Nanobody variants against a Nudix hydrolase domain-containing protein

The target is a Nudix hydrolase domain-containing protein from Paraburkholderia; the sequence may be one domain of it.

Target sequence: MKERATVICRRDDTVLFVRHRIRWPLPGGAVRANESPRQCAHRELEEETSLVAVSSAYLWQFVGFNKRHHVFIVEIADSADPQPRNEIRSCRGFVPRDIETLLVSVPTRSILELASGRRGHAWHWTTQRPRKAGSHDEHLPWQ

Starting nanobody, numbered sequentially along the chain: EVQLVESGGGVVQPGGSLRLSCVASRINFRRSVMAWYRQTPGNQRDWLATIEADGSTQYADSVKGRFTVSRDNAKNTVYLQMNSLRPEDTALYYCRDIITGYWGQGTLVTVSS

The two are predicted to dock like this:
Amino acid sequence: MKERATVICRRDDTVLFVRHRIRWPLPGGAVRANESPRQCAHRELEEETSLVAVSSAYLWQFVGFNKRHHVFIVEIADSADPQPRNEIRSCRGFVPRDIETLLVSVPTRSILELASGRRGHAWHWTTQRPRKAGSHDEHLPWQ
Amino acid sequence: EVQLVESGGGVVQPGGSLRLSCVASRINFRRSVMAWYRQTPGNQRDWLATIEADGSTQYADSVKGRFTVSRDNAKNTVYLQMNSLRPEDTALYYCRDIITGYWGQGTLVTVSS
């Protein structure tokens, strides 16, 4: 079974996403041999966004389609700003209402509950507004 | 909305101890991830310690061995026990619910020689 780590990185009311081509997944990737899921979360965050986690916490795991997903929430320095690296074209923070319109590669409902900053509100996939077209890193600064 | 209230700050001599408390409301405290930060004027907030829901802890190198974070889920409270205090520990201390991103208002600790 393949192991993956996924990163939730918050600043204020936004959550950090990355974009390679069209989709805006959360930072993350495949866990390497001789690497813990936590080490993978920190490494992938830095490789994709140049951000260094100062601390992290394990939130949950889930299994789907022969993969185990480990979700971490990370803290970064107040002054740190994301810089896209490697194959990542853009890094951008999204508020909860905008997350509903994104094409995501990770279970969106749990992430939206965390991003809401509230008591774990469930998001309804069927009530999402149309996907936000043309979102670019130069239009909305990281908050 | 989430409310975090810090207390326990005050004036202490170098080498002294204080215990800070942070009472949380309107969160699922049993599943929360709580952290302590501190800030001096004109500087960013510095992370100090994190305690996960299962009690696992992480510490910044600057406070490791001197500070201990703990939690009491029955009281929705997280603590920071600060020992061997130094003048450079003088700061405004904040608790944070990492999952929701909310901050407390801070409690002032002054270590004066």
């Amino acid at each position: 079974m393949k192991e993956r780590a996924t990163v939730i990185c918050r600043r204020d009311d936004t959550v950090l996403f990355v974009r390679h081509r069209i989709r805006w997944p959360l930072p993350g990737g495949a866990v390497r041999a001789n690497e813990s899921p936590r080490q993978c979360a920190h490494r992938e965050l830095e490789e994709e966004t140049s951000l260094v986690a100062v601390s992290s916490a394990y939130l949950w795991q889930f299994v789907g389609f022969n993969k185990r997903h480990h979700v971490f929430i990370v803290e970064i320095a107040d002054s740190a700003d994301p810089q896209p690296r490697n194959e990542i074209r853009s890094c951008r923070g999204f508020v909860p209402r905008d997350i509903e319109t994104l094409l995501v590669s990770v279970p969106t409902r749990s992430i939206l509950e965390l991003a809401s900053g509230r008591r774990g509100h469930a998001w309804h996939w069927t009530t999402q507004r149309p996907r936000k077209a043309g979102s670019h890193d130069e239009h909305l600064p990281w908050q | 909305e989430v409310q975090l209230v810090e207390s326990g700050g005050g004036v202490v001599q170098p080498g002294g101890s204080l215990r800070l408390s942070c009472v949380a409301s309107r969160i699922n405290f049993r599943r929360s991830v709580m952290a302590w930060y501190r800030q001096t004027p004109g500087n960013q907030r510095d992370w100090l310690a994190t305690i996960e829901a299962d009690g696992s802890t992480q510490y910044a190198d600057s406070v490791k061995g001197r500070f201990t974070v703990s939690r009491d889920n029955a009281k929705n409270t997280v603590y920071l026990q600060m020992n061997s205090l130094r003048p450079e520990d003088t700061a405004l201390y904040y608790c944070r619910d990492i999952i929701t991103g909310y901050w407390g208002q801070g409690t002032l600790v002054t270590v004066s020689s």

Every structure and every outcome below is computed, not measured: a structure prediction model's confidence in the interface stands in for the effect of each sequence change.

Problem: Ile98 sits in CDR3 of the binder. What does p.Ile98Met do, trading a branched greasy side chain for a longer, more flexible one?

Solution: Predicted affinity is lower, so the working design stays as it was. Ile98 packs against target Ile73 and Glu75, and Met98 touches the same two residues in a slightly shifted pose. The contact list therefore doesn't explain the drop; a poorer fit of the floppier side chain is one possible reason.

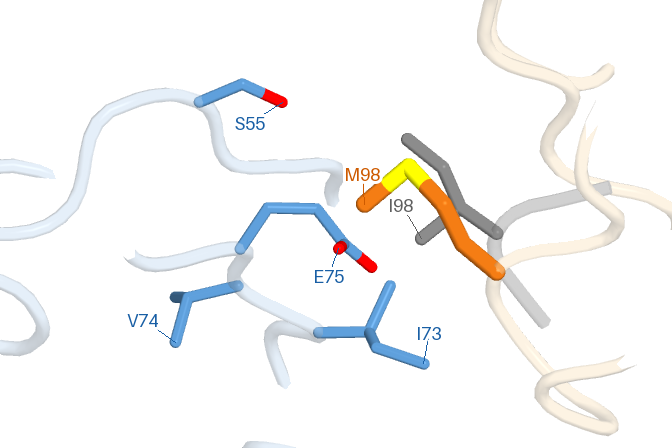
Close-up of p.Ile98Met, old side chain gray and new one orange, with target residues Ser55, Ile73, Val74 and Glu75 in blue. Each close-up shows one of several predicted models, with close polar atoms joined by dashes; the text follows the consensus of the predictions, so the two can differ.

Problem: Two mutations come together here: p.Gln58Asn in CDR2, which shortens a polar side chain, and p.Ile98Leu in CDR3, which moves a branch point. How does the pair fare?

Solution: Much lower predicted affinity, and the working design is kept. Before the change, the Gln58 side chain hydrogen-bonds to the backbone of target Ser56, while Ile98 packs on Ile73 and Glu75. With both mutations the model no longer settles on a trustworthy pose. Asparagine may be too short to reach Ser56, but the pair can't be separated.

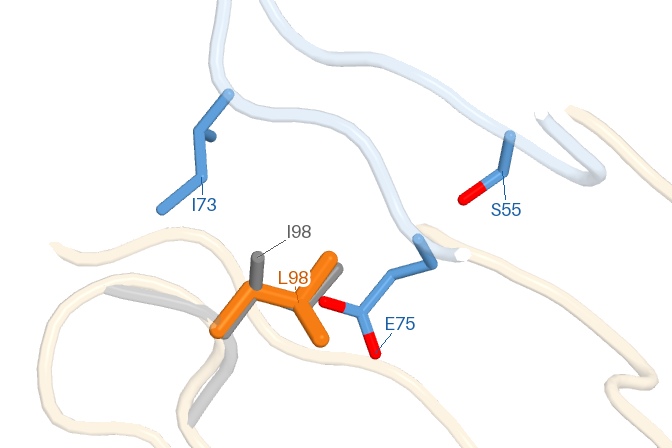
Close-up of p.Ile98Leu, the variant laid onto the earlier design's pose, with target residues Ser55, Ile73 and Glu75.

Problem: Arg96 lies at the start of CDR3. What follows from p.Arg96Phe, which swaps a positive charge for an aromatic ring?

Solution: The predicted affinity is far lower, and the mutation is dropped. Arg96 packs on target Glu75 and forms a salt bridge with it. Phenylalanine has no charge to offer an acidic partner, which probably accounts for the loss. The model gives no reliable placement for the new side chain.

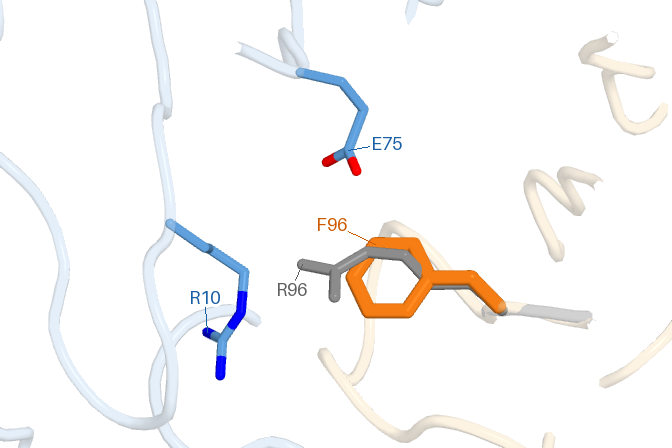
Close-up of p.Arg96Phe, the variant laid onto the earlier design's pose, with target residues Arg10 and Glu75.

Problem: At the same CDR3 position, what if the positive charge stays but its carrier changes, as in p.Arg96Lys?

Solution: Predicted affinity is higher, and the working design now carries Lys96. The salt bridge with target Glu75 survives, although the packing that Arg96 made there is no longer listed, and the pose shifts a little. Keeping the charge fits keeping the partner. Why lysine should outdo arginine isn't visible in the contacts.

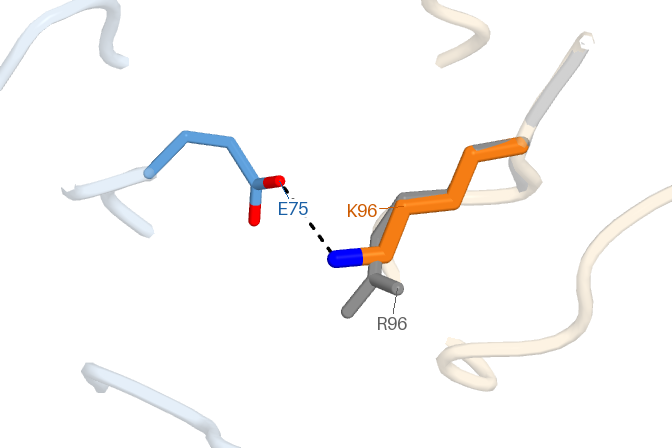
Close-up of p.Arg96Lys, the old binder laid onto the new pose, with target residue Glu75.

Problem: Thr50 sits at the edge of CDR2. Does p.Thr50Ser, which keeps the hydroxyl but removes a methyl group, make a difference?

Solution: It does: predicted affinity is lower, and threonine stays in the working design. Thr50 hydrogen-bonds to target Ser55, whereas Ser50 only grazes that residue after a small shift in pose. The missing methyl may leave the hydroxyl less firmly held.

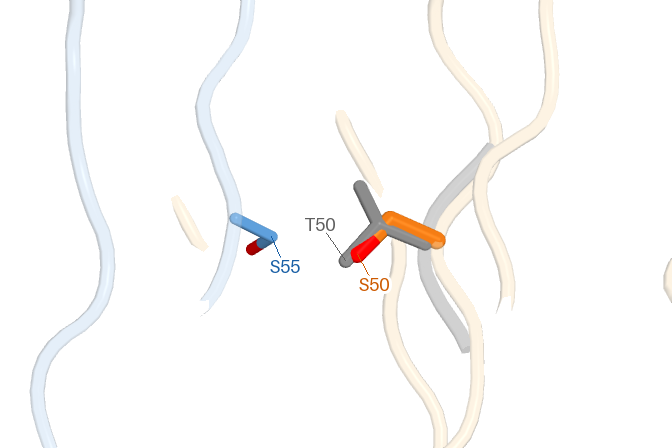
Close-up of p.Thr50Ser, with target residue Ser55.

Problem: Both mutations of the next variant are in CDR3. p.Ile99Leu exchanges one greasy side chain for another, and p.Tyr102Lys replaces an aromatic ring with a positive charge. What is the net effect?

Solution: Predicted affinity is essentially unchanged, so neither mutation is carried forward. Ile99 packs on target Leu59 and Trp123; Leu99 keeps Leu59, exchanges Trp123 for Ile73 and gains a backbone hydrogen bond to Arg10. Tyr102 has no lasting contact, and Lys102 makes only a glancing one with Asp13. Isoleucine and leucine are similar in size and greasiness, which may be why little changes.

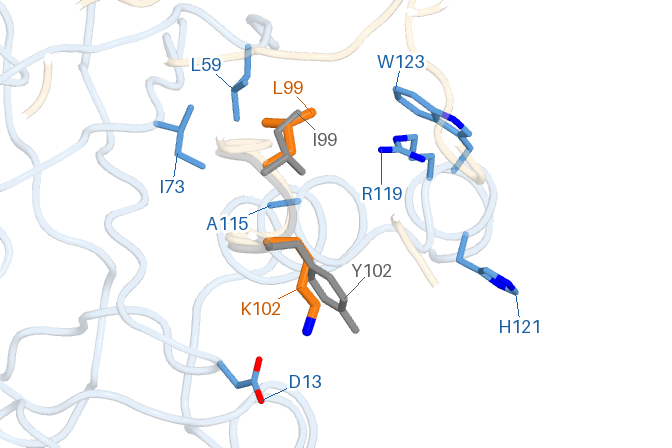
Close-up of p.Ile99Leu and p.Tyr102Lys, with target residues Asp13, Leu59, Ile73, Ala115, Arg119, His121 and Trp123.

Problem: Three mutations arrive at once: p.Asn28Gln in CDR1, and p.Ile99Ala and p.Tyr102Thr in CDR3. Can the interface take them?

Solution: Not according to the model, which puts predicted affinity much lower; the working design is unchanged. Asn28 lightly touches target His121, Ile99 packs on Leu59 and Trp123, and Tyr102 has no lasting contact. The variant has no dependable pose. Alanine's small side chain could leave the greasy patch poorly filled, though no single mutation can be blamed.

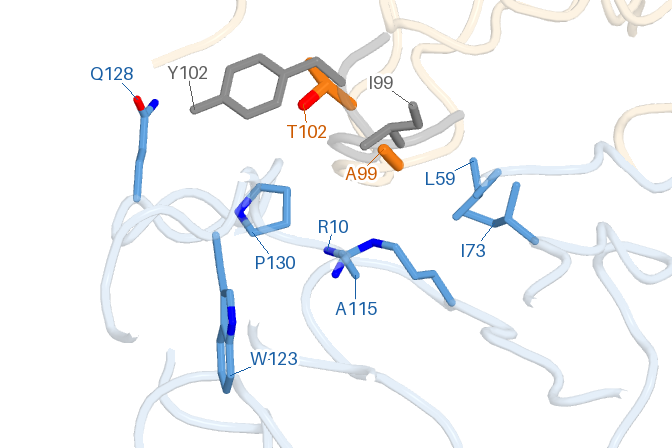
Close-up of p.Ile99Ala and p.Tyr102Thr, with target residues Arg10, Leu59, Ile73, Ala115, Trp123, Gln128 and Pro130.

Problem: Histidine enters twice, as p.Asn28His in CDR1 and p.Lys96His in CDR3. What happens to the working design?

Solution: Its predicted affinity falls a long way, and both mutations are discarded. Lys96 had a salt bridge with target Glu75; His96 has a hydrogen bond there instead. His28 loses the faint touch on His121, and binder Arg45 no longer packs on Asp78, even though Ile99 gains a backbone hydrogen bond to Arg10. Histidine is mostly uncharged at neutral pH, so it is probably a weaker partner for Glu75, but the two mutations are not tested apart.

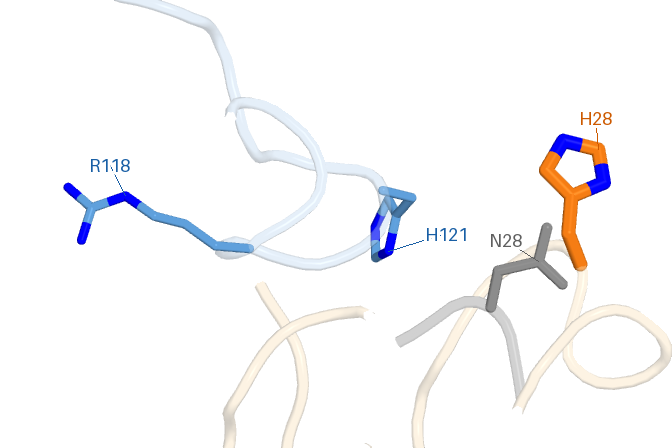
Close-up of p.Asn28His, with target residues Arg118 and His121.

Problem: What does the model make of p.Glu52Tyr in CDR2 together with p.Thr100Gly in CDR3, one removing a negative charge and the other a whole side chain?

Solution: Far lower predicted affinity; the working design keeps Glu52 and Thr100. Glu52 forms a salt bridge with target Arg38, packs on Ala57 and hydrogen-bonds through its side chain to the backbone of Tyr58. Thr100 packs on Ala122. No credible pose remains for the variant. Tyrosine can't supply the charge that Arg38 pairs with, a likely but unisolated cause.

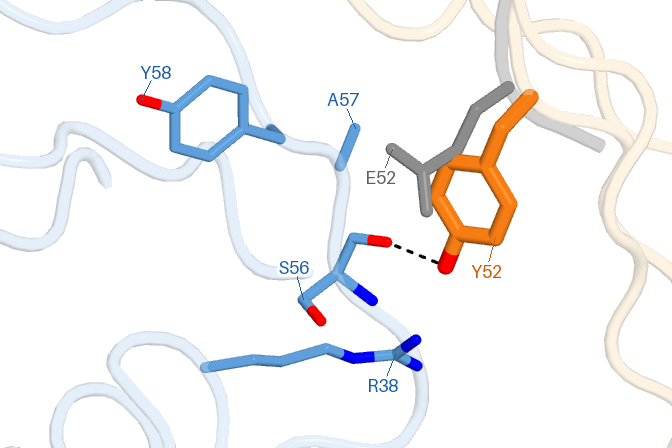
Close-up of p.Glu52Tyr, with target residues Arg38, Ser56, Ala57 and Tyr58.

Problem: Two more CDR3 mutations are paired: p.Ile98Val trims a greasy side chain, and p.Gly101Ser adds a small polar one. Where does this lead?

Solution: To higher predicted affinity, and both mutations join the working design. Val98 packs on the same target residues as Ile98, namely Ile73 and Glu75. Gly101 barely reached Arg10, while Ser101 packs on Arg10 and Asp12 and its side chain hydrogen-bonds to the backbone of Asp12. Ile99 also gains a backbone hydrogen bond to Arg10. A hydroxyl where glycine had no side chain plausibly helps, but valine's share is unknown.

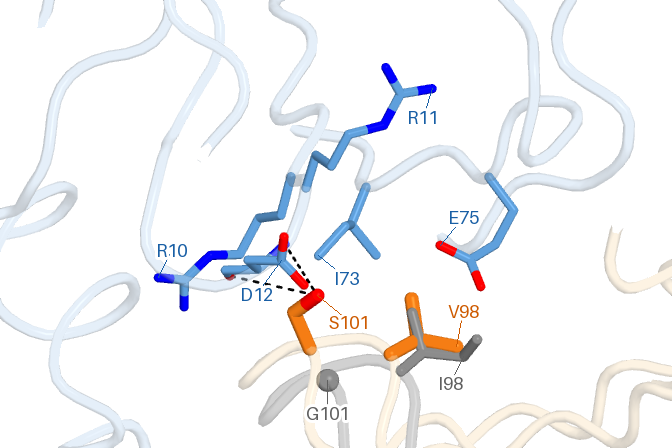
Close-up of p.Ile98Val and p.Gly101Ser, with target residues Arg10, Arg11, Asp12, Ile73 and Glu75.

Problem: The next variant spans two loops, with p.Arg30Ser and p.Val33Ala in CDR1 and p.Thr100Arg in CDR3. Is the combination tolerated?

Solution: No; predicted affinity is much lower and nothing is carried forward. Residue 30 has no lasting target contact before or after. Val33 packs on target Ala57, which Ala33 only brushes. Arg100 makes slight contacts, as Thr100 did, and Ser101 loses its hydrogen bond to the Asp12 backbone. New contacts appear from Val98 to Arg10 and from Tyr102 to Gln128, without rescuing the result. The smaller alanine may fill less space, but three mutations share the outcome.

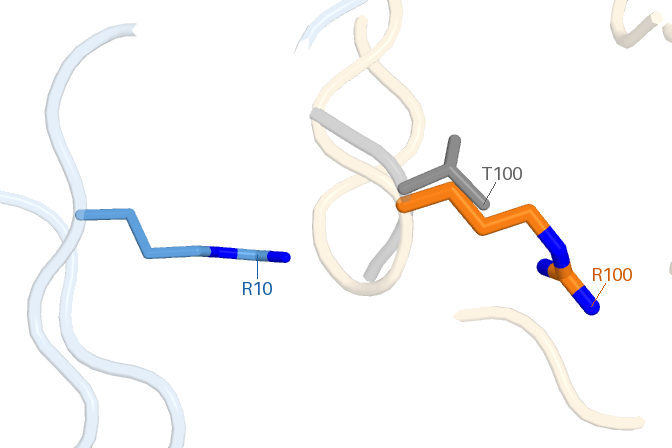
Close-up of p.Thr100Arg, the old binder laid onto the new pose, with target residue Arg10.

Problem: In CDR3, p.Ile99Ser turns a greasy position polar while p.Ser101Thr adds a methyl group. What is the consequence?

Solution: The model returns a far lower predicted affinity, and the working design stands. Ile99 packs on target Leu59 and Leu114 and makes a backbone hydrogen bond to Arg10; Ser101 packs on Arg10 and Asp12 and hydrogen-bonds to the Asp12 backbone. None of this can be traced in the variant, whose pose is unreliable. A polar serine suits a leucine-lined patch badly, which may be part of the reason.

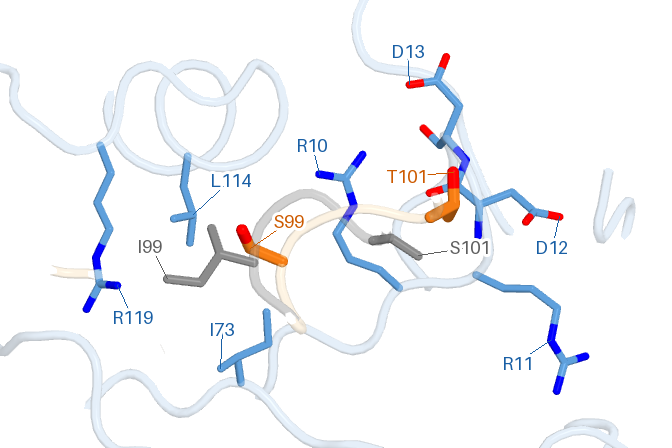
Close-up of p.Ile99Ser and p.Ser101Thr, the variant laid onto the earlier design's pose, with target residues Arg10, Arg11, Asp12, Asp13, Ile73, Leu114 and Arg119.

Problem: p.Ile99Leu returns, this time alone and beside Val98 and Ser101. Does it behave as it did before?

Solution: Here predicted affinity is lower, so Ile99 remains. Leu99 keeps the backbone hydrogen bond to target Arg10 and the packing on Leu59, but exchanges Leu114 for Ile73. That exchange is too even to explain the drop. The same mutation was neutral earlier, alongside p.Tyr102Lys and different neighbors, so its effect may depend on context.

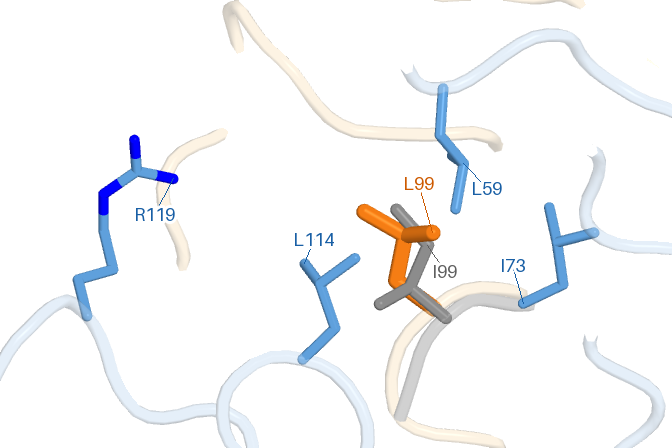
Close-up of p.Ile99Leu, with target residues Leu59, Ile73, Leu114 and Arg119.

Problem: What if p.Gln58Ser in CDR2 is combined with p.Val98Met and p.Ile99Leu in CDR3?

Solution: Predicted affinity is much lower, and all three mutations are left out. Gln58 packs on target Ser55 and hydrogen-bonds to the backbone of Ser56; Ser58 only skims Ser55. Met98 keeps its predecessor's contacts, while Leu99 loses the backbone hydrogen bond to Arg10. Glu52 also loses its hydrogen bond to the Tyr58 backbone. Serine is probably too short to do glutamine's job, though the other mutations may contribute.

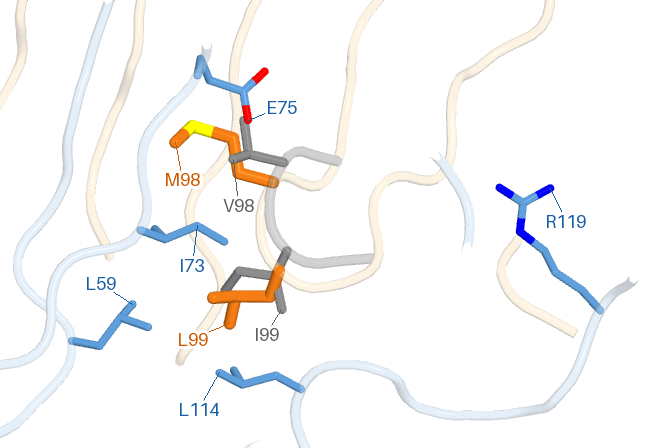
Close-up of p.Ile99Leu and p.Val98Met, with target residues Leu59, Ile73, Glu75, Leu114 and Arg119.

Problem: p.Ser32Arg places a large positive side chain in CDR1, and p.Ser101Gly strips the side chain from a CDR3 position. How does the working design respond?

Solution: With a far lower predicted affinity, so Ser32 and Ser101 are retained. Residue 32 has no steady target contact in either version. Gly101 has none either, whereas Ser101 packs on target Arg10 and Asp12 and hydrogen-bonds to the Asp12 backbone. Losing that side chain is the more visible change, but an effect of Arg32 can't be excluded.

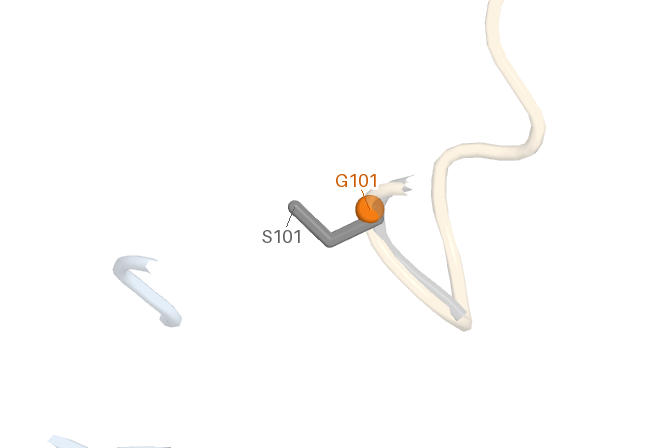
Close-up of p.Ser101Gly, the old binder laid onto the new pose, with no target residue close enough to be drawn.

Problem: p.Val33Phe in CDR1 brings in a bulky ring, and p.Glu52Ala in CDR2 removes a charged side chain. Can one offset the other?

Solution: Not fully, since predicted affinity is lower and the working design is kept. Phe33 packs on target Leu59 and Trp60 instead of Ala57, in a distinctly different pose. Ala52 has no steady contact, so the salt bridge with Arg38, the packing on Ala57 and the hydrogen bond to the Tyr58 backbone are gone. Alanine has no charge to pair with Arg38, a probable part of the cost.

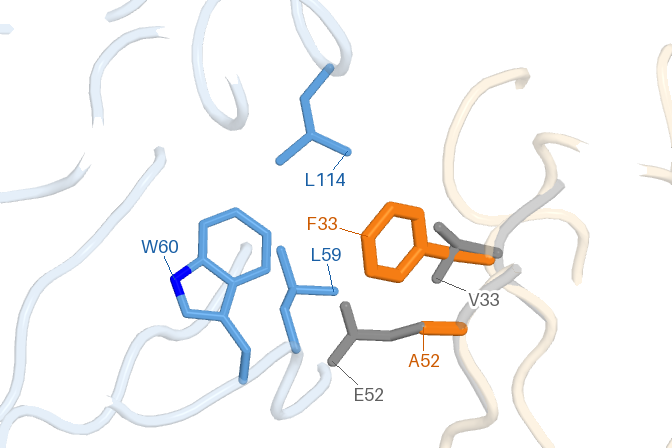
Close-up of p.Val33Phe and p.Glu52Ala, the old binder laid onto the new pose, with target residues Leu59, Trp60 and Leu114.

Problem: Three mutations are made together: p.Arg31Gln in CDR1, and p.Thr100Arg and p.Ser101Tyr in CDR3. What do they do as a set?

Solution: They give higher predicted affinity, and all three enter the working design. Residue 31 has no lasting target contact before or after, and Arg100 merely grazes Arg10. Tyr101 packs on target Arg10, Arg11 and Asp12 and hydrogen-bonds to Arg11, in place of serine's bond to the Asp12 backbone. Its large ring can cover more surface than serine, a plausible source of the gain, though the trio is never split.

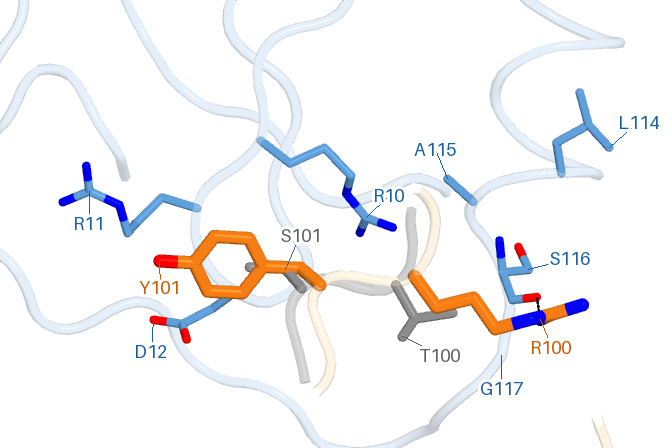
Close-up of p.Ser101Tyr and p.Thr100Arg, with target residues Arg10, Arg11, Asp12, Leu114, Ala115, Ser116 and Gly117.

Problem: Back at the edge of CDR2, p.Thr50Ala removes the hydroxyl and keeps a methyl. Is the hydroxyl needed?

Solution: The model suggests so: predicted affinity is much lower, and Thr50 stays. Threonine's hydrogen bond to target Ser55 can't be made by alanine's side chain, and the variant has no convincing pose. As this mutation stands alone, the loss belongs to it.

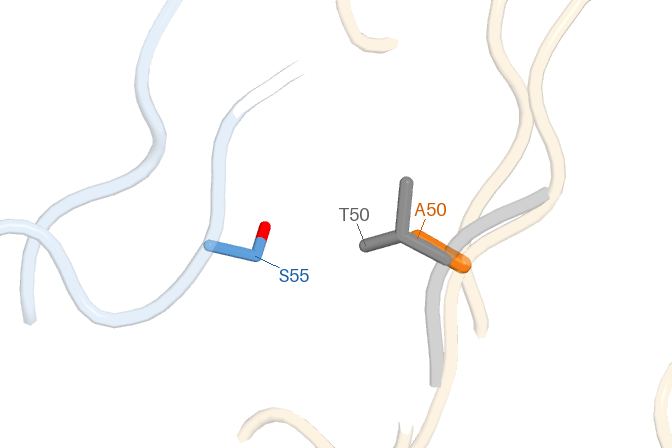
Close-up of p.Thr50Ala, the variant laid onto the earlier design's pose, with target residue Ser55.

The best design overall is the working design that came out of the Tyr101 variant. It differs from the start by p.Arg31Gln, p.Arg96Lys, p.Ile98Val, p.Thr100Arg and p.Gly101Tyr, and its predicted affinity is much higher than the starting design's.

Final design: EVQLVESGGGVVQPGGSLRLSCVASRINFRQSVMAWYRQTPGNQRDWLATIEADGSTQYADSVKGRFTVSRDNAKNTVYLQMNSLRPEDTALYYCKDVIRYYWGQGTLVTVSS

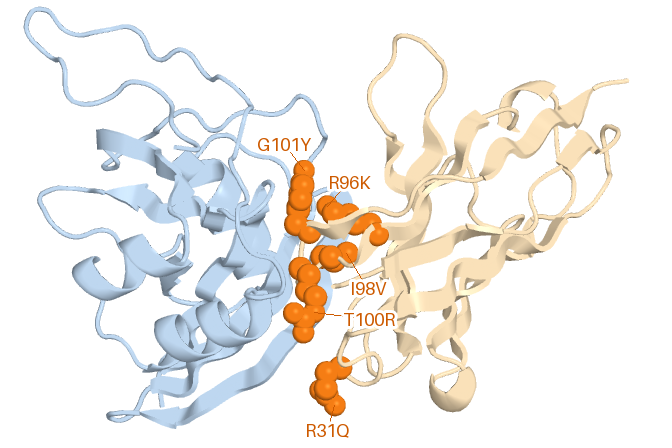
The whole final complex, target pale blue and binder pale orange, with the side chains that differ from the start as orange spheres.

What does this target want from a binder? The predictions favor a positive charge at position 96 to meet target Glu75, with lysine ahead of arginine; phenylalanine fails there, and histidine does badly in a pair. They favor threonine at 50, where both serine and alanine cost predicted affinity. At 101, a side chain that reaches Arg10, Arg11 and Asp12 seems useful, with tyrosine in the best design and glycine in weaker ones, though always alongside other mutations.

Position 98 appears to want a compact, branched greasy residue, valine or isoleucine, and methionine alone is worse. Position 99 also looks greasy, with isoleucine the safest choice; leucine ranges from neutral to harmful, and alanine and serine appear only in failing combinations. Glu52 facing Arg38, Gln58 reaching Ser56 and Val33 against Ala57 are best left alone, since every variant that changes them does worse, always in company.

Framework residues Tyr37, Gln44, Arg45 and Trp47 are never mutated here, but they contact Glu75, Asp78, Ser79, Val54 and Ser55 in the final model, so keeping them is the cautious course. The main things to avoid are losing charge opposite Glu75 or Arg38 and shortening side chains that hold a hydrogen bond.